Mutating a nanobody against a Lysobacter HPF/RaiA family protein

The target was an HPF/RaiA family ribosome-associated protein from Lysobacter: MPYTPEQIEAEFQRLSATLARVQARAGRGLDYELERRLDAHRRTLSDMVGADGAVLVLDTVNAGKQAMGQERPGDYLAAMETSRRTLALVLRRLRHRAEAA

The starting nanobody, numbered sequentially along its chain, was: EVQLQASGGGLVQPGGSLRLSCAASGINGIVISSSWYRQAPGKQREVVATITVAGIKNYQDSVEGRFTISRDMAKNTVYLQMNSLKPEDTAVYFCNAKIFSDDFRQYWGQGTQVTVSS

Computed backbone of the complex, before any changes:
């Protein structure tokens, strides 16, 4: 079944909330619950964007994990934000296609 | 139309270096990732290195530490610096880009031969 516009928007908002928590904990070591949430987002969003887009989702999740685990997280936070913005554009396009259907 | 132009292959001794370039033109969307693949005689094409939109790089285990992928965003060009070349690196090398516009699409450059022989 294709995803509805509401499902696409909701999943992106959940990812964004998780990434805000990642940013707040940057540099303090891996947080098991945040890592688990990121892995769940990875699975759902990869399904939404498909195999060709999955590298973008993986990019966002891995940058988030690195930002938590590294003493100097700044480069990983920047990569996380770049990947998130790109993913937002892709998901917005997919949402618009779902609205037109 | 999106076109990728690969260059820089050649014949080199073991231990030598080559730099491959992949120049893109006609890009009509967001480049999600760029990759180098290689195909040796009688083998399947395999990914060697990838650089993503965020600049994250991934390498095949057999080339890590010897090969470096990089890009010049102003020139729309992706590079593969190949150092400490081994006979096992002999292959045709192809560049690839995944681009999102209305949908995801892959684009391939023509192959460039790399031959490592004593």
């Amino acid at each position: 079944m294709p995803y509805t516009p509401e499902q696409i928007e909701a999943e992106f908002q959940r990812l964004s909330a998780t990434l805000a928590r990642v940013q707040a904990r940057a540099g303090r070591g891996l947080d098991y619950e945040l890592e688990r949430r990121l892995d769940a987002h990875r699975r759902t969003l990869s399904d939404m964007v498909g195999a060709d887009g999955a590298v973008l989702v993986l990019d966002t999740v891995n940058a988030g994990k690195q930002a938590m685990g590294q003493e100097r997280p700044g480069d990983y936070l920047a990569a996380m934000e770049t990947s998130r913005r790109t993913l937002a554009l892709v998901l917005r396009r997919l949402r618009h296609r779902a609205e037109a259907a | 139309e999106v076109q990728l132009q690969a260059s820089g292959g050649g014949l080199v001794q073991p231990g030598g270096s080559l730099r491959l370039s992949c120049a893109a033109s006609g890009i009509n969307g967001i480049v999600i990732s760029s990759s180098w693949y290689r195909q040796a005689p009688g083998k399947q094409r395999e990914v060697v290195a990838t650089i993503t939109v965020a600049g994250i790089k991934n390498y095949q285990d057999s080339v890590e530490g010897r090969f470096t992928i990089s890009r010049d965003m102003a020139k729309n060009t992706v590079y593969l610096q190949m150092n400490s070349l081994k006979p096992e690196d002999t292959a045709v090398y192809f560049c690839n880009a995944k681009i999102f516009s209305d949908d995801f699409r892959q684009y391939w450059g023509q192959g460039t031969q790399v031959t490592v022989s004593s």

All structures and outcomes were computed rather than measured, so each ranking reflects how a model judged the predicted interface.

Round one combined Ile32Gln in the binder's CDR1 with Asp102Trp in CDR3. Ile32 had rested against target Leu56, while Asp102 had a salt bridge to target Arg93 and a backbone hydrogen bond to Arg97. The pair ranked far lower than the starting design, and the model could not place the nanobody reliably. Losing either a hydrophobic contact or a charge pair might have been responsible.

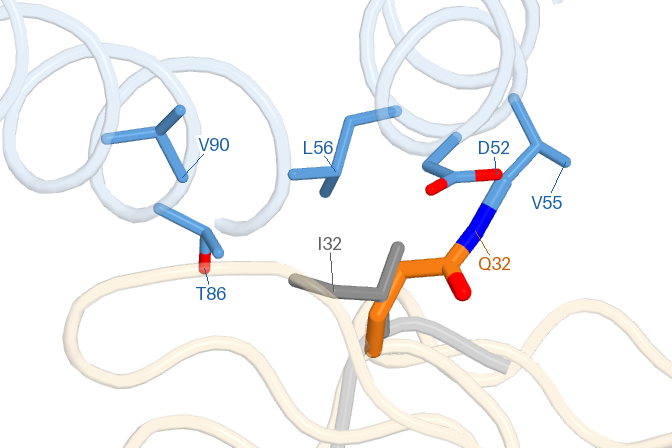
Ile32Gln near target Val55, Leu56 and Val90, with the old side chain gray, the new one orange and target residues blue. These views use one predicted model apiece and draw its polar contacts as dashes; the text follows the consensus of the predictions, so the two can differ.

Round two tried Phe104Ala in CDR3, removing a ring that lay against target Val49, Asp52, Gly53 and Val90. The ranking stayed about level. Alanine kept only the Asp52 contact, but binder Ile30 now reached Val90, which may have compensated. The starting design remained the current lead.

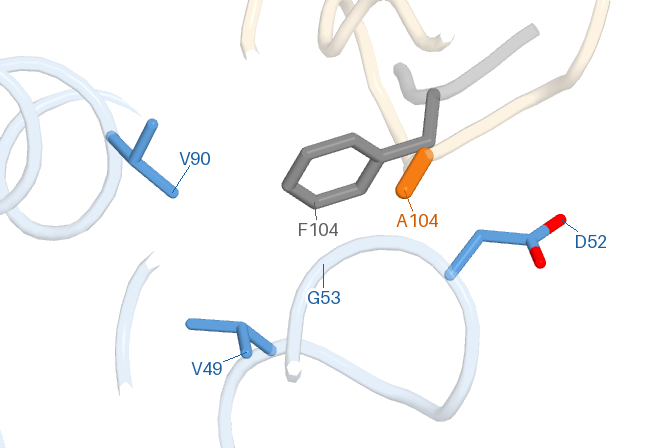
Phe104Ala with target Val49, Asp52, Gly53 and Val90.

Next came Lys98Leu, also in CDR3, where the lysine only grazed target Asp52. This design ranked higher and became the current lead. Leucine settled against Asp52. The lysine had formed no salt bridge despite the nearby acid, so a compact nonpolar side chain probably made better use of the space.

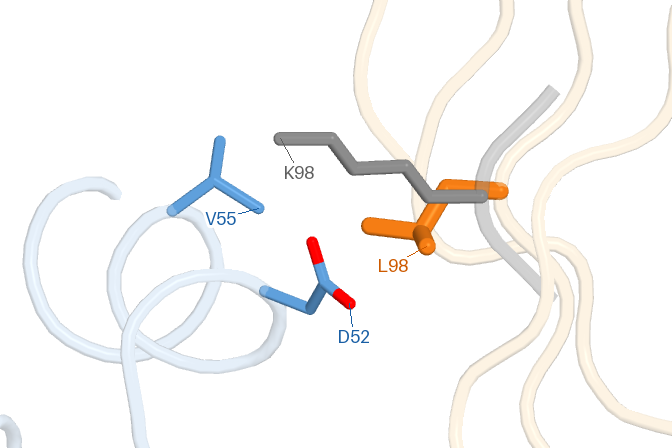
Lys98Leu with target Asp52 and Val55.

In round four, Leu98Asp replaced that leucine beside target Asp52. The variant ranked far lower. Aspartate found no stable contact with the target, and binder Asp102 lost its salt bridge to Arg93, although new contacts appeared elsewhere. The likely cost was giving up packing while bringing one negative charge toward another.

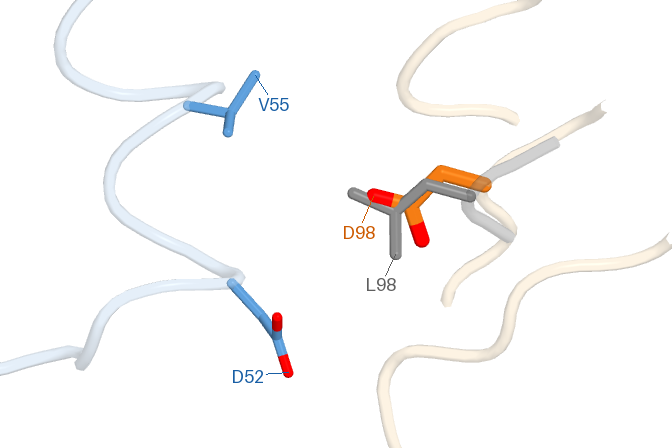
Leu98Asp with target Asp52 and Val55.

Round five moved to CDR2 with Ile56Leu, at a residue that leaned on target Asp59. It ranked higher, and the current lead now carried leucines at both 56 and 98. The new side chain met target Asn62, Ala63 and Tyr76. Elsewhere, binder Ala54 gained a backbone hydrogen bond to Asp59, Leu98 reached Val55, and Phe100 reached Leu94. Leucine branches farther from the backbone than isoleucine, a shape that apparently suited this patch and let the wider interface settle.

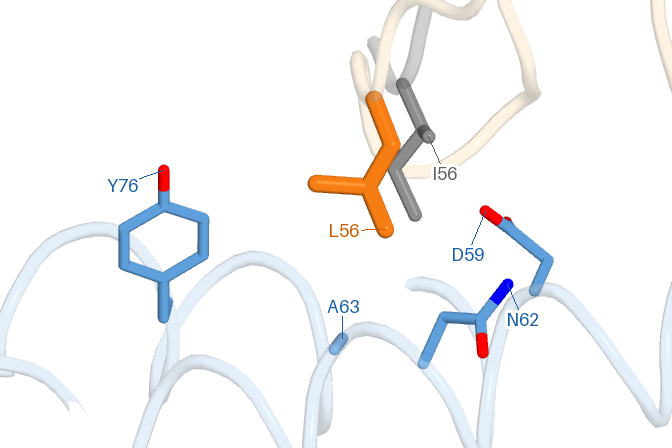
Ile56Leu with target Asp59, Asn62, Ala63 and Tyr76.

Round six, Phe104Tyr, added a hydroxyl to the ring that now touched target Asp52, Gly53 and Val90. This ranked far lower than the current lead. Tyrosine hydrogen-bonded to the backbone of target Val49 but left Val90. In CDR2, Leu56 lost Asn62 and Ala63, and Ala54 lost its bond to Asp59. Accommodating the hydroxyl seems to have disturbed more than the new bond repaid.

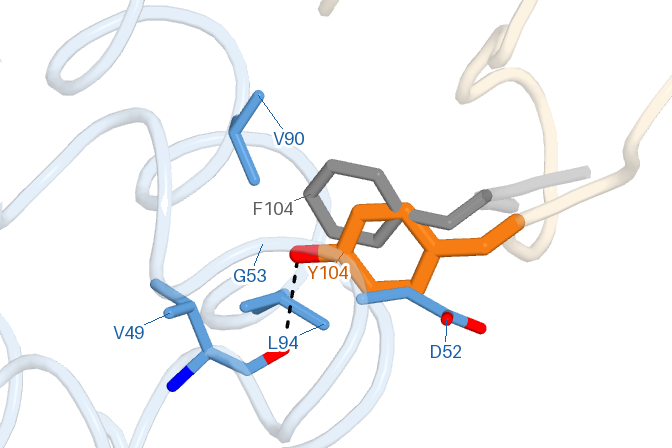
Phe104Tyr with target Val49, Asp52, Gly53 and Val90.

Phe104Asp, in round seven, put an acid in place of the same ring by target Asp52, Gly53 and Val90. It too ranked far lower. Asp104 formed a salt bridge with target Arg97 but sat close to the like charge of Asp52. The nanobody shifted, Asp102 and Asp103 lost their bonds to Arg97, and Leu98 came away from Val55. Since alanine had been tolerated earlier, the added charge was a likelier culprit than the missing ring.

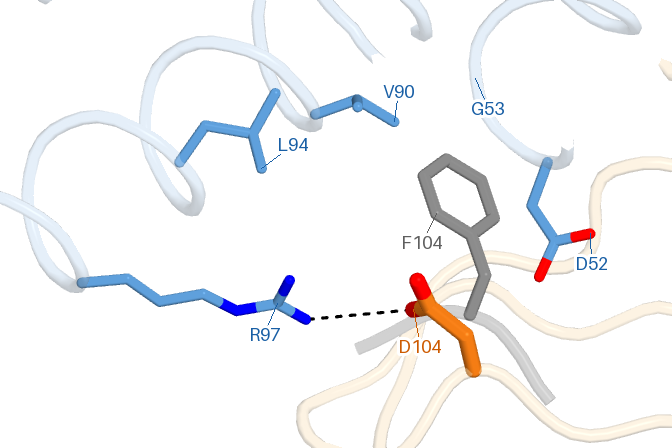
Phe104Asp with target Asp52, Gly53, Val90 and Arg97.

Round eight tested Ser101Asp in CDR3, where serine only brushed target Arg93. The ranking hardly moved, and the mutation was not kept. Aspartate stayed just as peripheral, forming no salt bridge that might have rewarded its charge.

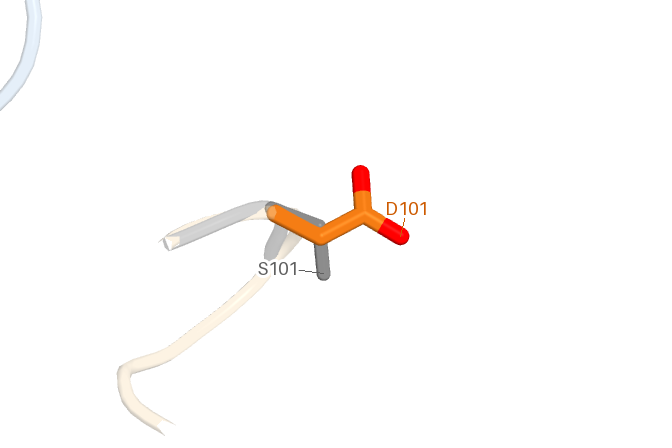
Ser101Asp, with no target residue close enough to be drawn.

Round nine lengthened the neighboring acid with Asp102Glu. By then, Asp102 held the target through a backbone hydrogen bond to Arg97. The variant ranked about even with the current lead, which stayed in place. Glutamate kept the bond, and its extra reach found no new partner.

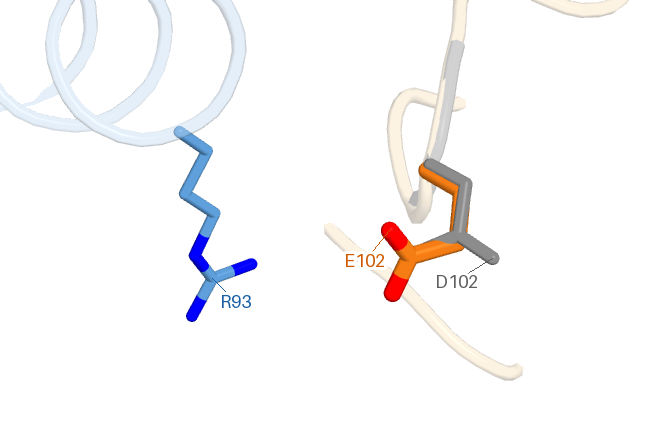
Asp102Glu with target Arg93.

Round ten paired Ala54Ser in CDR2 with Gln106His in CDR3. Ala54 touched target Ala79 and had its backbone bond to Asp59, while Gln106 merely skimmed target Asp52. Together they ranked higher, and both entered the current lead. Serine preserved alanine's contacts and added a hydrogen bond to Asp59, and histidine hydrogen-bonded to Asp52. Offering donors to these carboxylates plausibly helped, though neither mutation was tested alone.

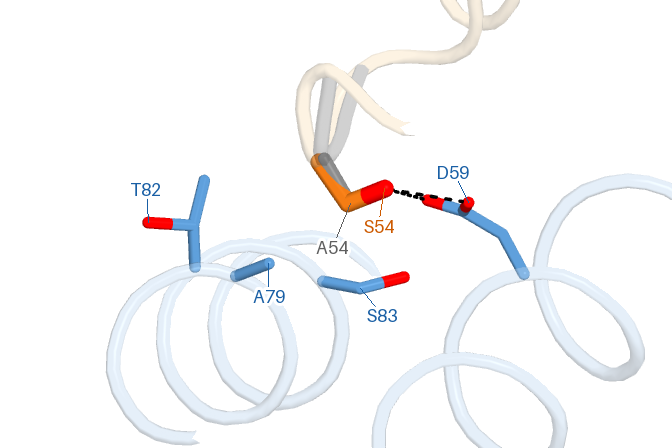
Ala54Ser with target Asp59, Ala79, Thr82 and Ser83.

Round eleven revisited Asp102Glu in this new background, where aspartate still made the backbone bond to target Arg97. Again the ranking was essentially unchanged, and aspartate stayed. The bond survived, consistent with a contact that does not depend on the acid's length.

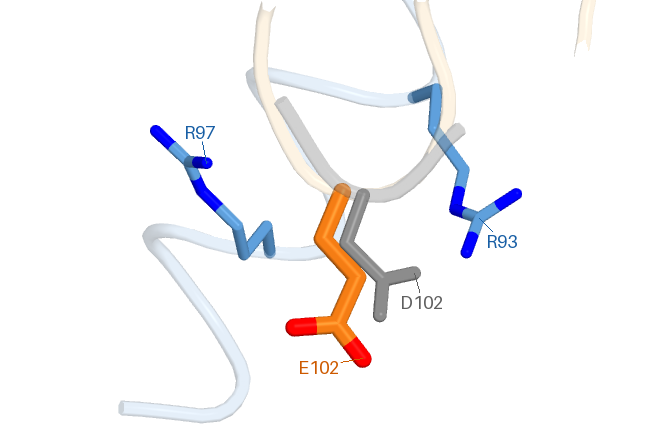
Asp102Glu with target Arg93 and Arg97.

In round twelve, Ser54Trp replaced the serine that bonded to target Asp59 and touched Ala79. The design ranked far lower. Tryptophan spread over Ala79, Thr82 and Ser83, but the hydrogen bonding from this position to Asp59 disappeared, and binder Val53 lost target Thr86. The bulky ring probably displaced the loop from its close fit.

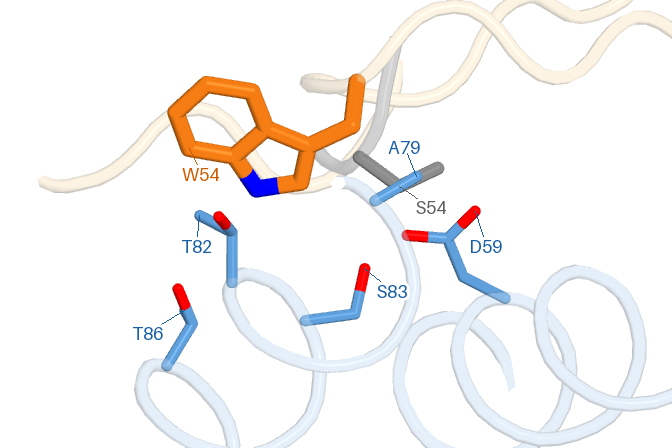
Ser54Trp with target Asp59, Ala79, Thr82 and Ser83.

Round thirteen was Leu98Tyr, at the leucine nestled against target Asp52 and Val55. This one ranked lower. Tyrosine kept both contacts and hydrogen-bonded to Asp52, but binder His106 lost its own bond to that residue, and binder Leu56 left target Tyr76. The larger side chain may simply have traded one hydrogen bond for another while unsettling CDR2.

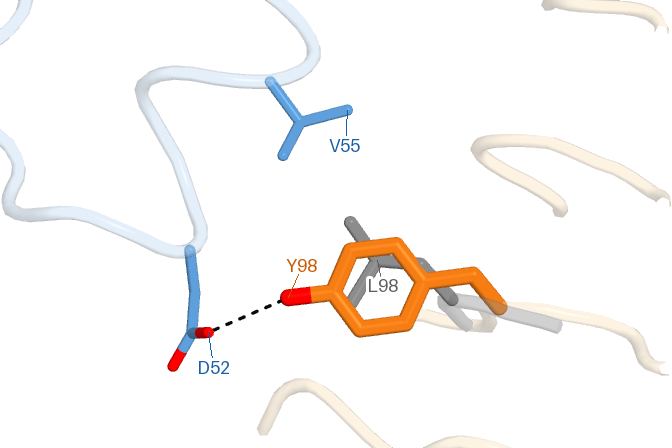
Leu98Tyr with target Asp52 and Val55.

Round fourteen tried Ser54Leu, again at the serine linking target Asp59 and Ala79. It ranked far lower than the current lead. Leucine touched Asp59, Ala79 and Ser83 without hydrogen bonding. Binder Val53 lost Thr86, and binder Leu56 lost Asn62 and Ala63. Taken with tryptophan, this suggested that only a small residue lets the backbone here approach Asp59.

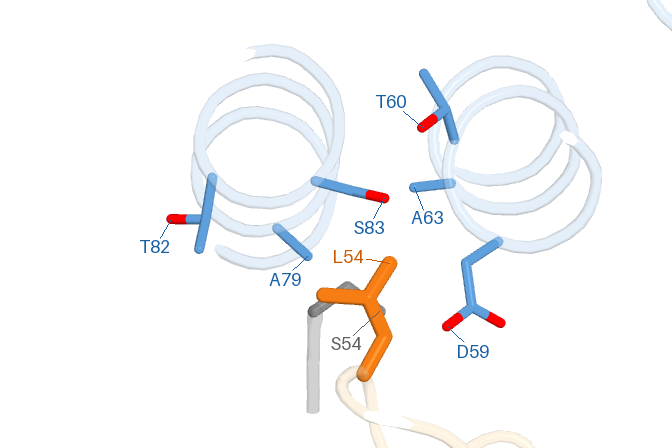
Ser54Leu with target Asp59, Ala63, Ala79 and Ser83.

Thr52Ser, in round fifteen, trimmed a CDR2 residue that touched and hydrogen-bonded to target Asp59. The two versions ranked about equally, and threonine was retained. Serine made the same contacts, so the shared hydroxyl seemed more relevant than the methyl group.

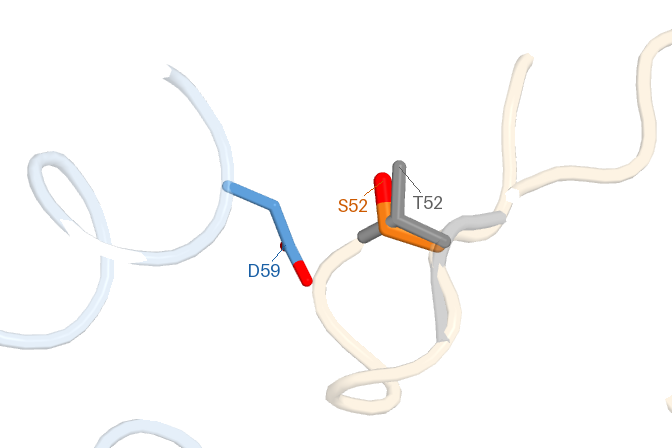
Thr52Ser with target Asp59.

Round sixteen introduced His106Lys, at the histidine hydrogen-bonded to target Asp52. There was no real change in rank, and histidine stayed. Lysine formed a salt bridge with Asp52, apparently a comparable way to satisfy the same carboxylate.

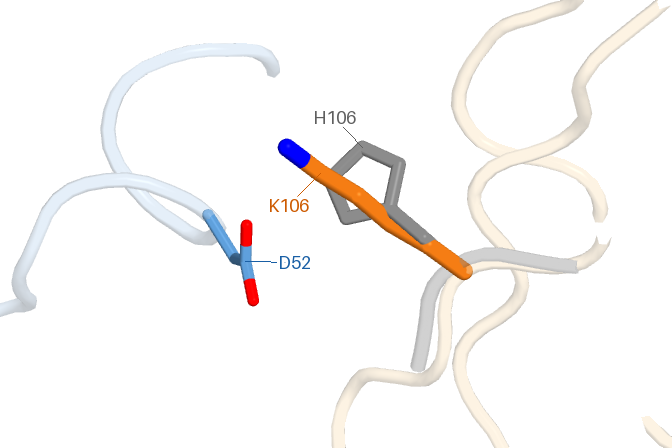
His106Lys with target Asp52.

Round seventeen combined Asn28Thr and Ser33Ala in CDR1. Asn28 had no consistent target contact, and Ser33 only just reached target Val55. The pair ranked alongside the current lead and was not adopted. Both replacements remained as uninvolved as the originals, which probably explains the indifference.

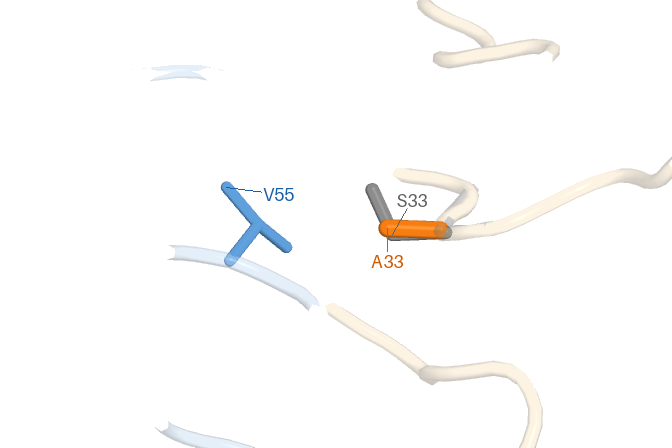
Ser33Ala with target Val55.

In round eighteen, Phe100Leu changed the CDR3 ring that lay across target Val90, Arg93 and Leu94. The result ranked lower. Leucine retained only Val90, suggesting that the broad ring was needed to span this stretch of helix.

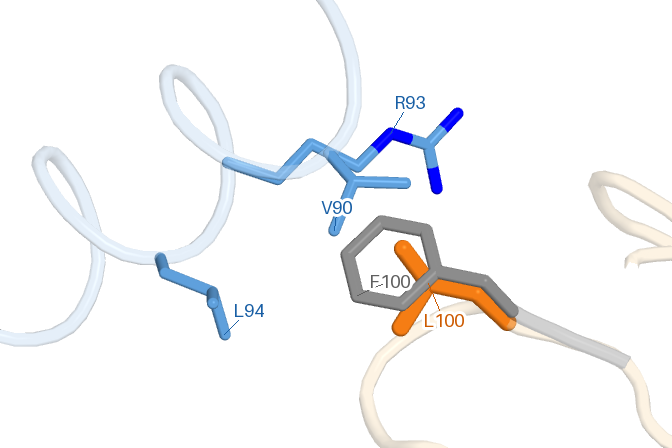
Phe100Leu with target Val90, Arg93 and Leu94.

Round nineteen joined Ile32Phe with Phe104Ile. Ile32 touched target Leu56, and Phe104 covered target Asp52, Gly53 and Val90. This combination ranked far lower. Phe32 kept Leu56 and reached Val90, while Ile104 held only Asp52. Moving the ring to CDR1 evidently did not reproduce the earlier fit, but the blame could not be assigned to either mutation alone.

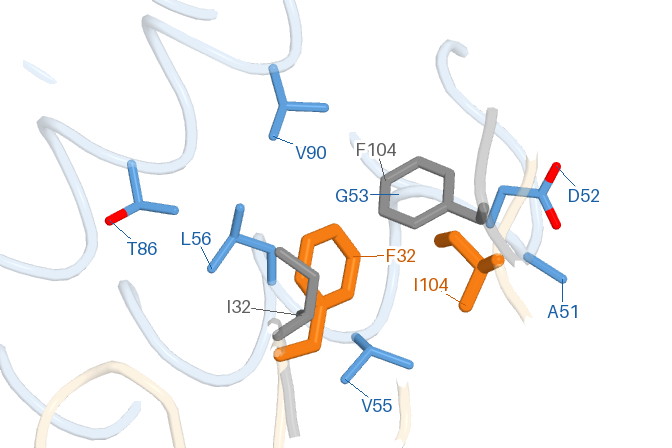
Ile32Phe and Phe104Ile with target Asp52, Gly53, Leu56 and Val90.

The best design overall was the current lead from round ten, carrying Ala54Ser, Ile56Leu, Lys98Leu and Gln106His. It ranked far higher than the start and had a confidently predicted interface. Its sequence was: EVQLQASGGGLVQPGGSLRLSCAASGINGIVISSSWYRQAPGKQREVVATITVSGLKNYQDSVEGRFTISRDMAKNTVYLQMNSLKPEDTAVYFCNALIFSDDFRHYWGQGTQVTVSS

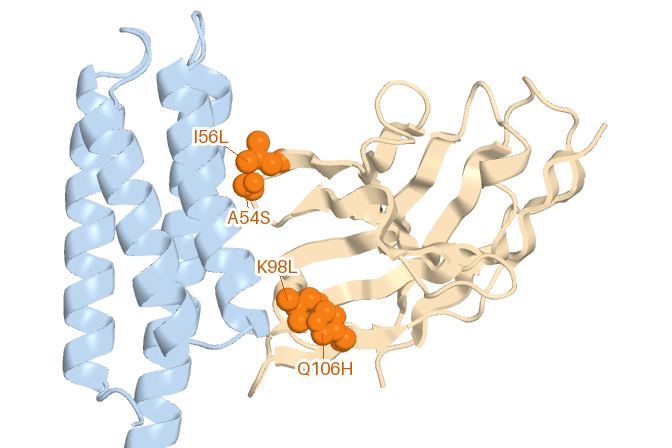
The final complex, with the target pale blue, the binder pale orange and the side chains that differ from the start as orange spheres.

So what did this helical surface want from a binder? The predictions favored hydrogen-bond donors at its aspartates, surrounded by well-fitted nonpolar side chains. Target Asp59 was served by threonine or serine at binder position 52 and by a small residue at 54, serine in the best design. Target Asp52 accepted histidine or lysine at binder position 106.

For packing, the predictions favored binder Leu56 against target Asn62, Ala63 and Tyr76, Leu98 against Asp52 and Val55, and Phe100 across Val90, Arg93 and Leu94. Phenylalanine suited position 104 near target Gly53 and Val90, although alanine was tolerated in the starting background. Binder Ile30, Ile32 and Val53 covered target Leu89, Leu56 and Thr86 respectively, but none was tested alone. Either acid at binder position 102 preserved the backbone bond to Arg97.

The predictions disfavored acids at binder positions 98 and 104, close to target Asp52, along with tyrosine at either position, bulk at 54 and trimming Phe100 to leucine. A new hydrogen bond or salt bridge tended to accompany better predicted binding only when the existing fit survived.